# Substitutions in a three-helix minibinder against a Mucilaginibacter Cna B-type domain protein

The target was a Cna protein B-type domain protein from Mucilaginibacter, and the sequence used may be only one domain of it. The binder was a 94-residue minibinder.

Target sequence: MRKYLPIFALLALLSKAAFCQEIIDTPIEHYIVYKDPKVIKVKINPPFAITGRVIGMNLENVQGVMVTNICTAETAKTDNNGIYHIHAAKGDTLAFVIPKYSNELRGIKPSRENLNIILIKRKADSFVNKSPGRDYSKALSDDNELYRILEKDAKLEGKWIY

Starting design: MTDEELAQAQTRIIMLLNQIAGAKEQLAALRADGDASEQAIEDVEQLLRELKKSFKKTARALAAAGFNEPEYLVYRFGLPDDPDLSVAALDEDD

Folding the sequences together gives this model.
Amino acid sequence: MRKYLPIFALLALLSKAAFCQEIIDTPIEHYIVYKDPKVIKVKINPPFAITGRVIGMNLENVQGVMVTNICTAETAKTDNNGIYHIHAAKGDTLAFVIPKYSNELRGIKPSRENLNIILIKRKADSFVNKSPGRDYSKALSDDNELYRILEKDAKLEGKWIY
Amino acid sequence: MTDEELAQAQTRIIMLLNQIAGAKEQLAALRADGDASEQAIEDVEQLLRELKKSFKKTARALAAAGFNEPEYLVYRFGLPDDPDLSVAALDEDD
């Protein structure tokens, strides 16, 4: 027997944090989706405080970064030391946005109460082709490789808060 | 646009793409369900149209300010094949 939520209940879920689910422990730049759309029960995890630092490519603290829990709409900003404070539950997603830098998305894992972010300075987009099916996978791979290098440097320089 | 308005618009794009991706998954599940009602499918289709209209409006405002981030974000949300979210769709009037 198949079951689904009444459409009004489904729309209400879609209009709030309905799509914020626990993210599988692989690349977490993607949206949050229901684990099983046939189940009418929604997993609700208790929120907890998250603190972290946002730094740039030269390990400088980045002030004024808008940090948003896209599942609850709570918003915070980084201070003079690049530090932010926000609430999230496991399965929520935080977005880190400031003009001139790449947008960063991070899924919240059950055991993480500190989340430190590196922002990559945005270059002007160059579109040589606007065809459907344009492949961004290489650009994403290059960004991930740069991020790993910078993360190592940030750790060695003691930039992370724990 | 101010830096704060730009950040708000970029955040809005991210939230809209998350909602669009979720609505598309729900629609696919309803269509695969042989017992799903026609009204349930129509309601999700209407929601999806409204979300895409809001996406286009916000993306046009960002493009007018010189920011082309929405196309890259569409790819990151796994939606590159949706013609309503393409650069061409941003040039069309609704």

In the starting model, helix 1 of the binder did much of the work. Its Leu6, Ala7, Gln8, Gln10, Thr11, Ile14 and Met15 lay along a largely nonpolar surface of the target that included Met66, Thr68, Ile70, Ala73, Val97 and Pro99, while the binder's Glu4 formed a salt bridge with the target's Lys77. Helix 3 covered a second area, where binder Glu71, Tyr72 and Tyr75 met the target's Tyr136, Ser137 and Asp143. Helix 2 contributed little beyond Leu47, which touched the target's Leu14.

The structures were modelled and the binding effects were computed from those modelled interfaces; nothing here was measured. Each round tried one substitution on the reference, meaning the best design so far.

## 1. p.Phe67Trp

Round 1 tested p.Phe67Trp, in the loop just before helix 3. Predicted affinity increased, and the tryptophan design became the reference. Phe67 had made no steady contact with the target, and Trp67 only grazed the target's Asn103. More changed around it as the pose shifted: binder Gln10 gained a hydrogen bond to Asn103, the Asn68 side chain gained one to the backbone of the target's Ala124, and Glu69 came to rest on Phe127. The larger aromatic ring may have favored this arrangement, but its own contact was too slight to explain the gain.

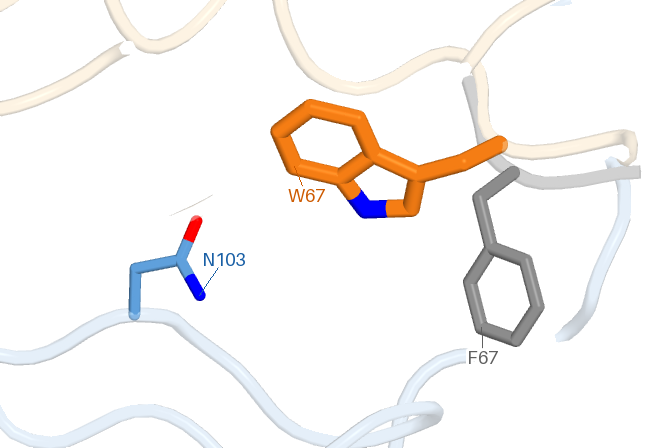
Close-up of p.Phe67Trp, with the old side chain in gray, the new one in orange and the target's Asn103 in blue. The close-ups each come from a single predicted structure, whose polar contacts are dashed; the description keeps to bonds found in a majority of the models.

## 2. p.Ala32Val

Next came p.Ala32Val, near the end of helix 1. Predicted affinity was essentially unchanged, so the reference stayed. Neither alanine nor valine touched the target steadily. Elsewhere, binder Glu69 lost its salt bridge with the target's Arg122 and moved close to Asp125, which carries the same charge, while binder Asp35 gained a salt bridge with the target's Lys38. These shifts may have offset one another.

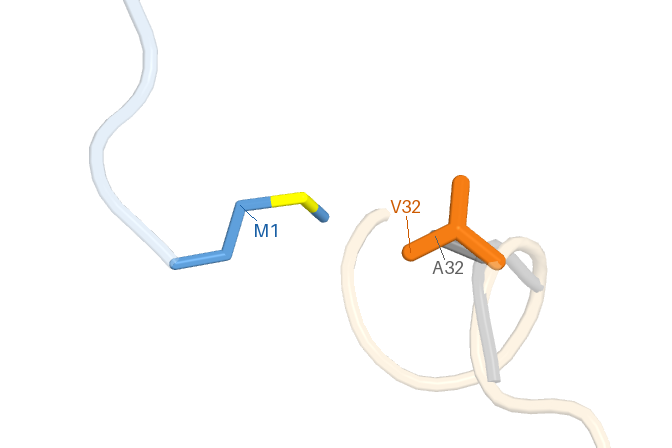
Close-up of p.Ala32Val, with the old binder laid onto the new pose and the target's Met1 drawn.

## 3. p.Tyr75Gln

The substitution in round 3 was p.Tyr75Gln, in helix 3. Predicted affinity decreased, and the reference was kept. Tyr75 had packed against the target's Tyr136, Ser137 and Leu140. Gln75 still lay against Tyr136, and its side chain formed hydrogen bonds to the backbone of Arg134 and Tyr136, but it lost Ser137 and Leu140. The likely reason is that a smaller, polar side chain could not replace the broad aromatic surface, even with new hydrogen bonds.

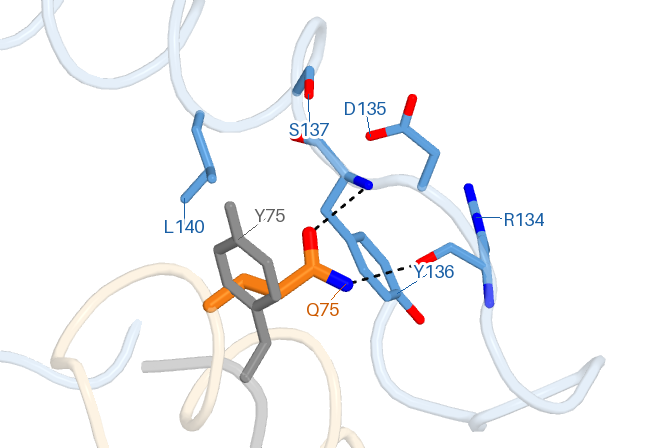
Close-up of p.Tyr75Gln, with the old binder laid onto the new pose and the target's Arg134, Asp135, Tyr136, Ser137 and Leu140 drawn.

## 4. p.Asn18Gln

Round 4 made p.Asn18Gln, in the middle of helix 1. There was a large decrease in predicted affinity, and the reference did not change. Asn18 had packed on the target's Ile70; Gln18 made only light contact with Phe19, Cys20 and Ile70. Binder Ile14 also lost its contact with Ala95, and Asn68 its hydrogen bond to the backbone of Ala124. Glutamine keeps the same polar group on a longer chain, so the extra length probably fitted poorly here.

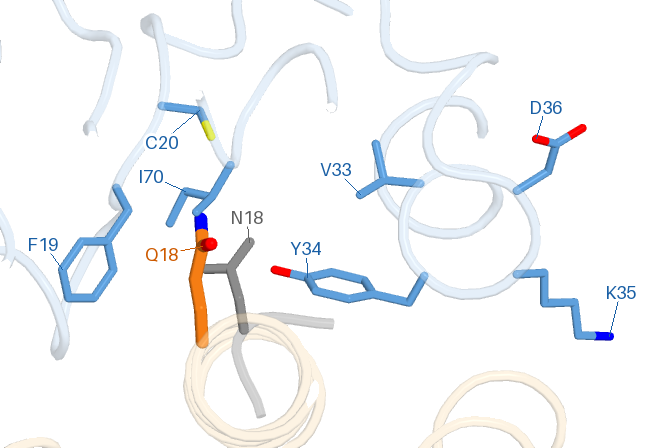
Close-up of p.Asn18Gln, with the target's Phe19, Cys20, Val33, Tyr34, Lys35, Asp36 and Ile70 drawn.

## 5. p.Glu71Asp

In round 5, p.Glu71Asp shortened an acidic side chain in helix 3. Predicted affinity stayed about level, and the reference was retained. Glu71 had both packed on the target's Tyr136 and hydrogen-bonded to it. Asp71 kept the packing but lost the hydrogen bond, which suggests that this bond added little in the model.

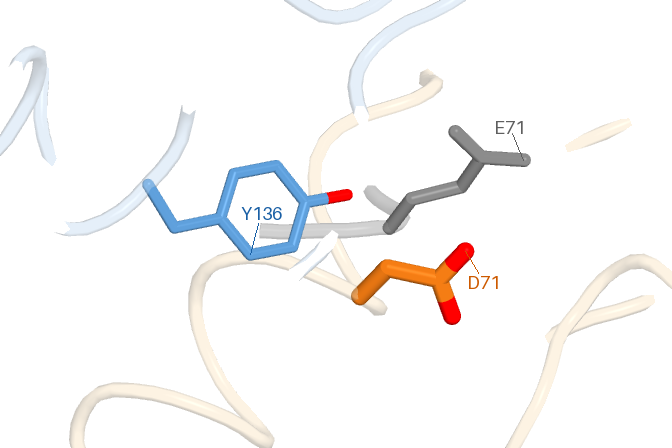
Close-up of p.Glu71Asp beside the target's Tyr136.

## 6. p.Ala32Trp

Position 32 in helix 1 was revisited with p.Ala32Trp. Again, predicted affinity barely moved, and the reference stood. Even a side chain as large as tryptophan found no steady contact with the target. Together with the valine result, this suggests that the position lay outside the working interface.

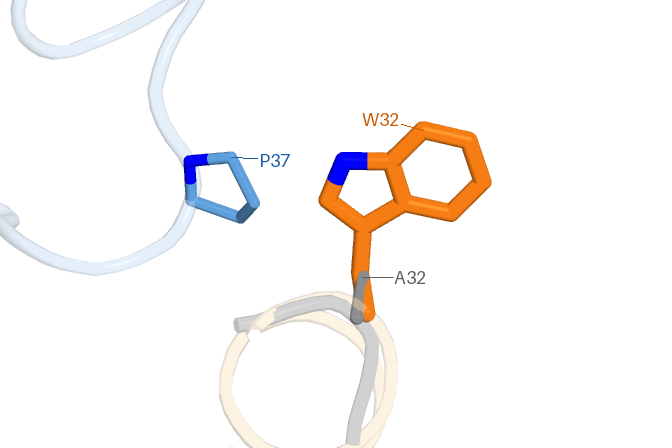
Close-up of p.Ala32Trp, with the old binder laid onto the new pose and the target's Pro37 drawn.

## 7. p.Asn18His

Round 7 returned to helix 1 with p.Asn18His. It decreased predicted affinity, so asparagine remained in the reference. His18 packed on the target's Cys20 as well as Ile70, so its local contact did not shrink. The losses were at the other end of the interface, where binder Glu69 and Tyr72 both came away from Phe127 and Asn68 lost its hydrogen bond to the backbone of Ala124. The bulkier ring may have been accommodated only at the expense of those contacts.

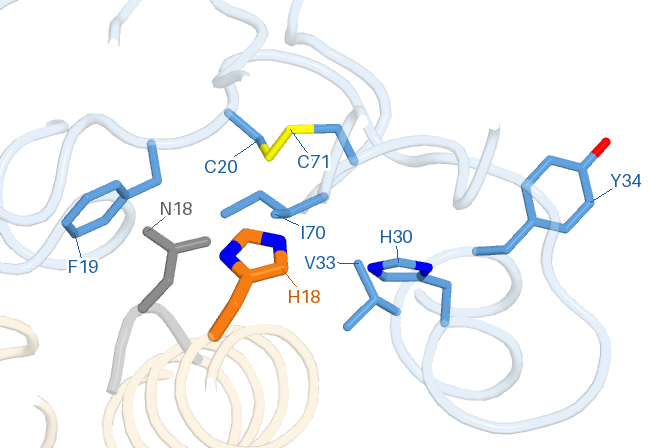
Close-up of p.Asn18His, with the target's Phe19, Cys20, His30, Val33, Tyr34, Ile70 and Cys71 drawn.

## 8. p.Tyr75Glu

Round 8 placed an acid in helix 3 with p.Tyr75Glu. Predicted affinity decreased once more, and the reference held. Glu75 touched the target's Tyr136 but no longer reached Ser137 or Leu140. Binder Leu6 also lost Pro99, and Glu69 lost its salt bridge with Arg122. As with glutamine, the probable cause was the loss of aromatic surface next to a partly nonpolar patch.

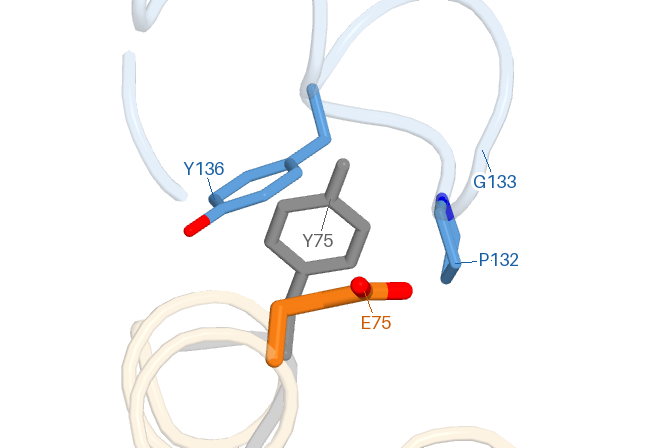
Close-up of p.Tyr75Glu, with the old binder laid onto the new pose and the target's Pro132, Gly133 and Tyr136 drawn.

## 9. p.Glu71Gly

The next substitution, p.Glu71Gly, removed the side chain at this helix 3 position altogether. Predicted affinity increased, and this design, carrying both Trp67 and Gly71, became the new reference. Glu71 had packed on and hydrogen-bonded to the target's Tyr136, whereas Gly71 scarcely met it. In the shifted pose, the backbone of binder Gly66 hydrogen-bonded with the backbone of Asp125, Trp67 hydrogen-bonded to Asn103, and Asn68 packed on Val128. Asn68 gave up its bond to the Ala124 backbone, and Ile14 its contact with Asn103. Removing the bulk and charge may have let the neighboring loop settle closer, though the model does not prove it.

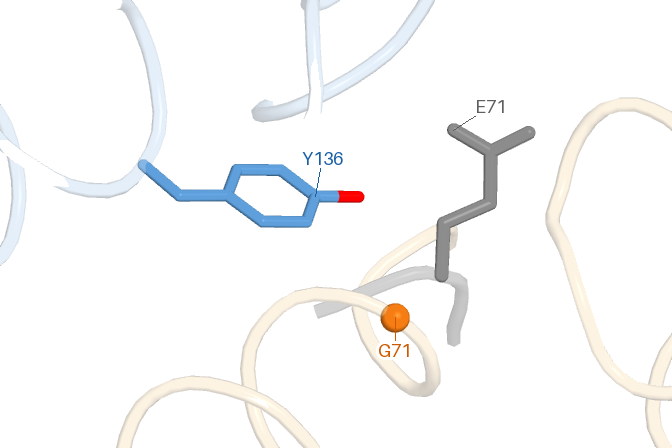
Close-up of p.Glu71Gly beside the target's Tyr136.

## 10. p.Ala40Thr

Round 10 moved to helix 2 with p.Ala40Thr. Predicted affinity did not change appreciably, and the reference stayed in place. Neither alanine nor threonine made steady contact with the target, and no other contact changed, which fits the flat result.

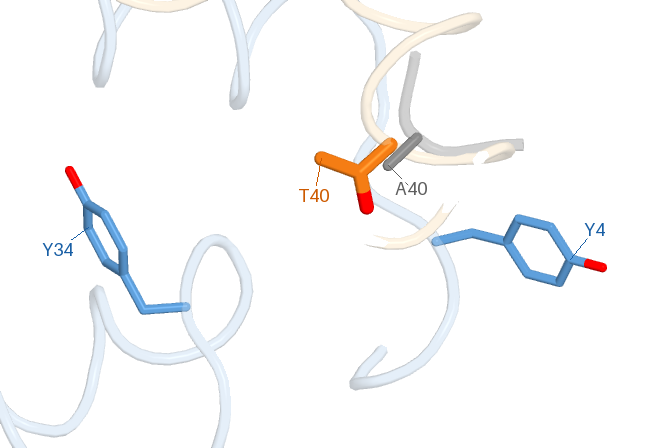
Close-up of p.Ala40Thr, with the target's Tyr4 and Tyr34 drawn.

## 11. p.Gln26Glu

Round 11 added a negative charge in helix 1 with p.Gln26Glu. Predicted affinity decreased, leaving the reference as it was. Gln26 had packed on the target's Leu14. Glu26 gave up that contact for a salt bridge with the target's Lys35. The new charge pair apparently did not repay the lost packing against a nonpolar residue.

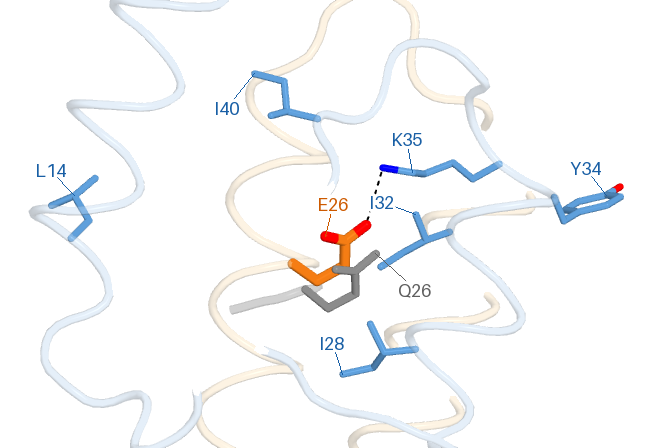
Close-up of p.Gln26Glu, with the target's Leu14, Ile28, Ile32, Tyr34, Lys35 and Ile40 drawn.

## 12. p.Gln19Tyr

Also in helix 1, round 12 tried p.Gln19Tyr. Predicted affinity decreased sharply, and the reference was unchanged. Locally the swap looked favorable: Gln19 had only brushed the target's Leu11 and Leu14, while Tyr19 packed on both. But binder Gln8 lost Met66, and both Gln10 and Trp67 lost their hydrogen bonds to Asn103. A plausible reading is that the added bulk disturbed better contacts elsewhere.

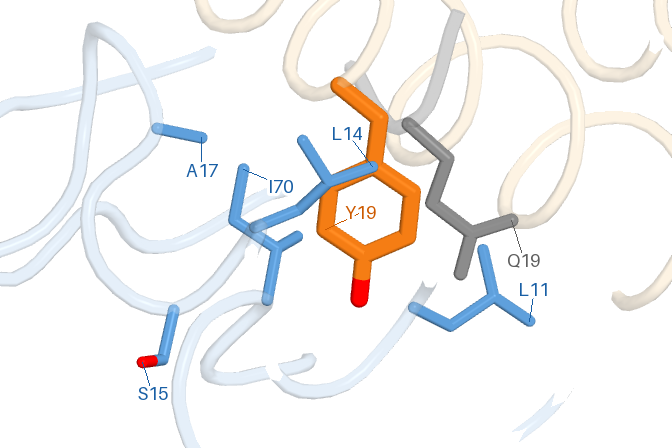
Close-up of p.Gln19Tyr, with the target's Leu11, Leu14, Ser15, Ala17 and Ile70 drawn.

## 13. p.Asn18His

Round 13 repeated p.Asn18His, this time on the reference with Gly71. Predicted affinity was about the same, and the reference kept its asparagine. In this background, the Asn18 side chain had hydrogen-bonded to the backbone of the target's Phe19 and packed on Phe19 and Ile70. His18 kept only Ile70, and binder Leu79 also lost Phe19. The contacts do not explain why these losses cost so little, or why the same swap had done worse in the earlier background.

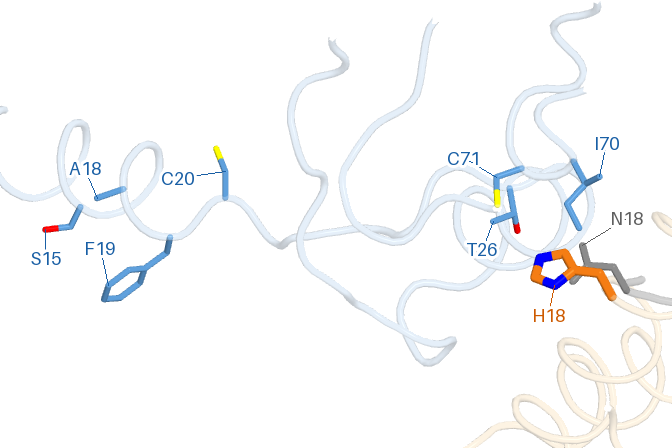
Close-up of p.Asn18His in the later reference, with the target's Ser15, Ala18, Phe19, Cys20, Thr26, Ile70 and Cys71 drawn.

## 14. p.Ala40Glu

Helix 2 was tested again with p.Ala40Glu. Predicted affinity stayed flat, so the reference carried on. Glu40 made no steady contact with the target. Binder Leu47 gained packing on Leu10 and Leu14, and Trp67 on Asn103, yet these additions brought no predicted benefit. Like threonine, glutamate was simply tolerated.

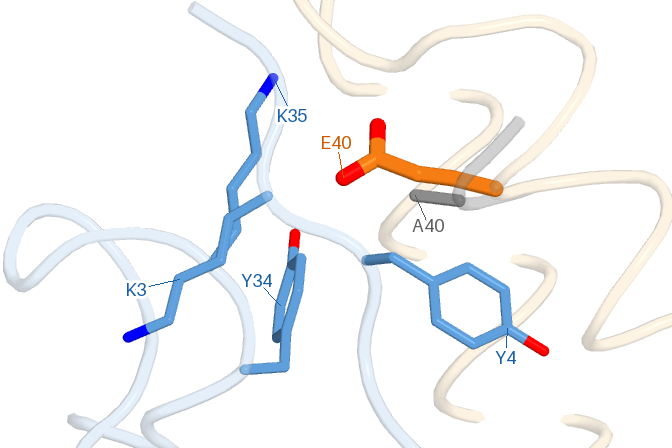
Close-up of p.Ala40Glu, with the target's Lys3, Tyr4, Tyr34 and Lys35 drawn.

## 15. p.Thr11Phe

Round 15 put a large aromatic into helix 1 with p.Thr11Phe. Predicted affinity fell by a large margin, and the reference remained. Thr11 had packed on the target's Thr68; Phe11 covered Thr68 and Val97. Meanwhile, binder Glu4 lost its salt bridge with Lys77, and Ala7 and Gln8 both lost Met66. The ring was probably too large for a closely packed position, gaining contact locally while displacing its neighbors.

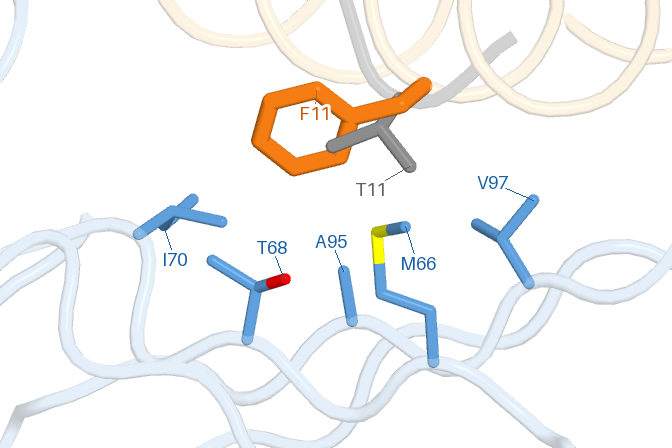
Close-up of p.Thr11Phe, with the target's Met66, Thr68, Ile70, Ala95 and Val97 drawn.

## 16. p.Glu25Arg

Round 16 reversed a charge in helix 1 with p.Glu25Arg. Predicted affinity decreased, and the reference was not replaced. Glu25 had only skimmed the target's Ala17, and Arg25 only skimmed Ala18. Contacts this slight do not explain the drop.

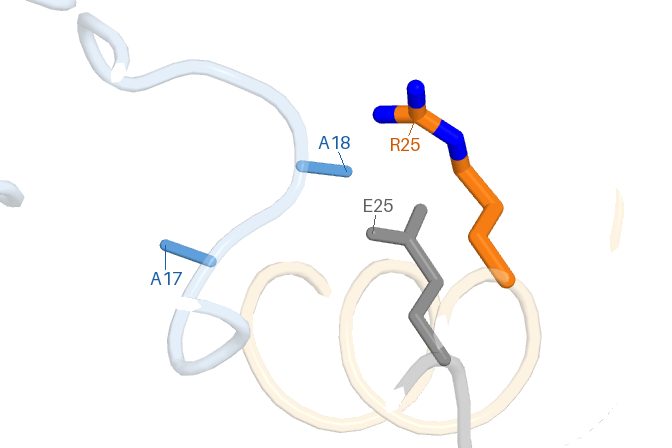
Close-up of p.Glu25Arg, with the target's Ala17 and Ala18 drawn.

## 17. p.Met15Tyr

Round 17 tested p.Met15Tyr, in helix 1. Predicted affinity decreased, so the reference was again retained. Met15 had packed on the target's Ile70 and Ala73, but Tyr15 kept only Ile70. Binder Ile14 also lost Ile70, Gln8 lost Met66, and Asn18 lost its hydrogen bond to the Phe19 backbone. New packing by Trp67 on Lys100 and Arg122 did not compensate. The bulkier, more polar tyrosine probably suited this nonpolar spot less well than methionine.

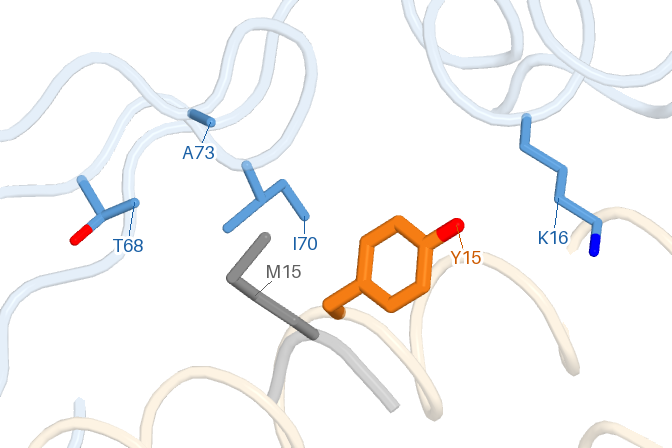
Close-up of p.Met15Tyr, with the target's Lys16, Thr68, Ile70 and Ala73 drawn.

## The best design

The overall best was the reference from round 9, the starting design with p.Phe67Trp/p.Glu71Gly. Its predicted affinity was far higher than that of the start, and its modelled interface was confident, though whether it really binds is unknown.

Final design: MTDEELAQAQTRIIMLLNQIAGAKEQLAALRADGDASEQAIEDVEQLLRELKKSFKKTARALAAAGWNEPGYLVYRFGLPDDPDLSVAALDEDD

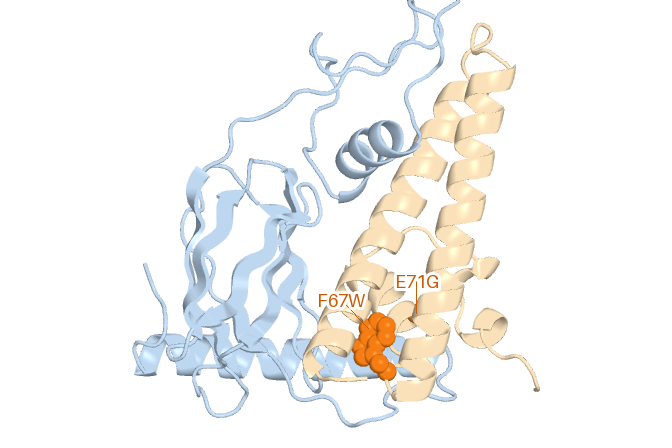
The whole final complex, with the target in pale blue, the binder in pale orange and the side chains that differ from the start shown as orange spheres.

## What this target wants from a binder

The predictions favor a helix 1 that lies closely along the target's nonpolar strand surface. Met15 did better than tyrosine there, and Thr11 far better than phenylalanine. Ile14, Leu6 and Ala7 also packed on this surface in the final model, but were never varied. At position 18, asparagine is the safest choice: glutamine did much worse, while histidine was worse in one background and neutral in the other. An uncharged glutamine is favored at 26, and glutamine over tyrosine at 19. Glutamate did better than arginine at 25, for reasons the contacts leave open.

On helix 3, position 75 calls for a tyrosine's aromatic surface against the target's Tyr136, Ser137 and Leu140, since neither glutamine nor glutamate replaced it. Position 71 favors glycine, while aspartate merely matched glutamate. In the loop, tryptophan is favored over phenylalanine at 67. Positions 32 and 40 accepted every change tried without gain, so they offer little leverage on predicted binding.

The main thing to avoid is judging a substitution by its own contacts alone. Tyr19 and Phe11 both gained local packing and still did much worse, probably because the rest of the interface paid for it.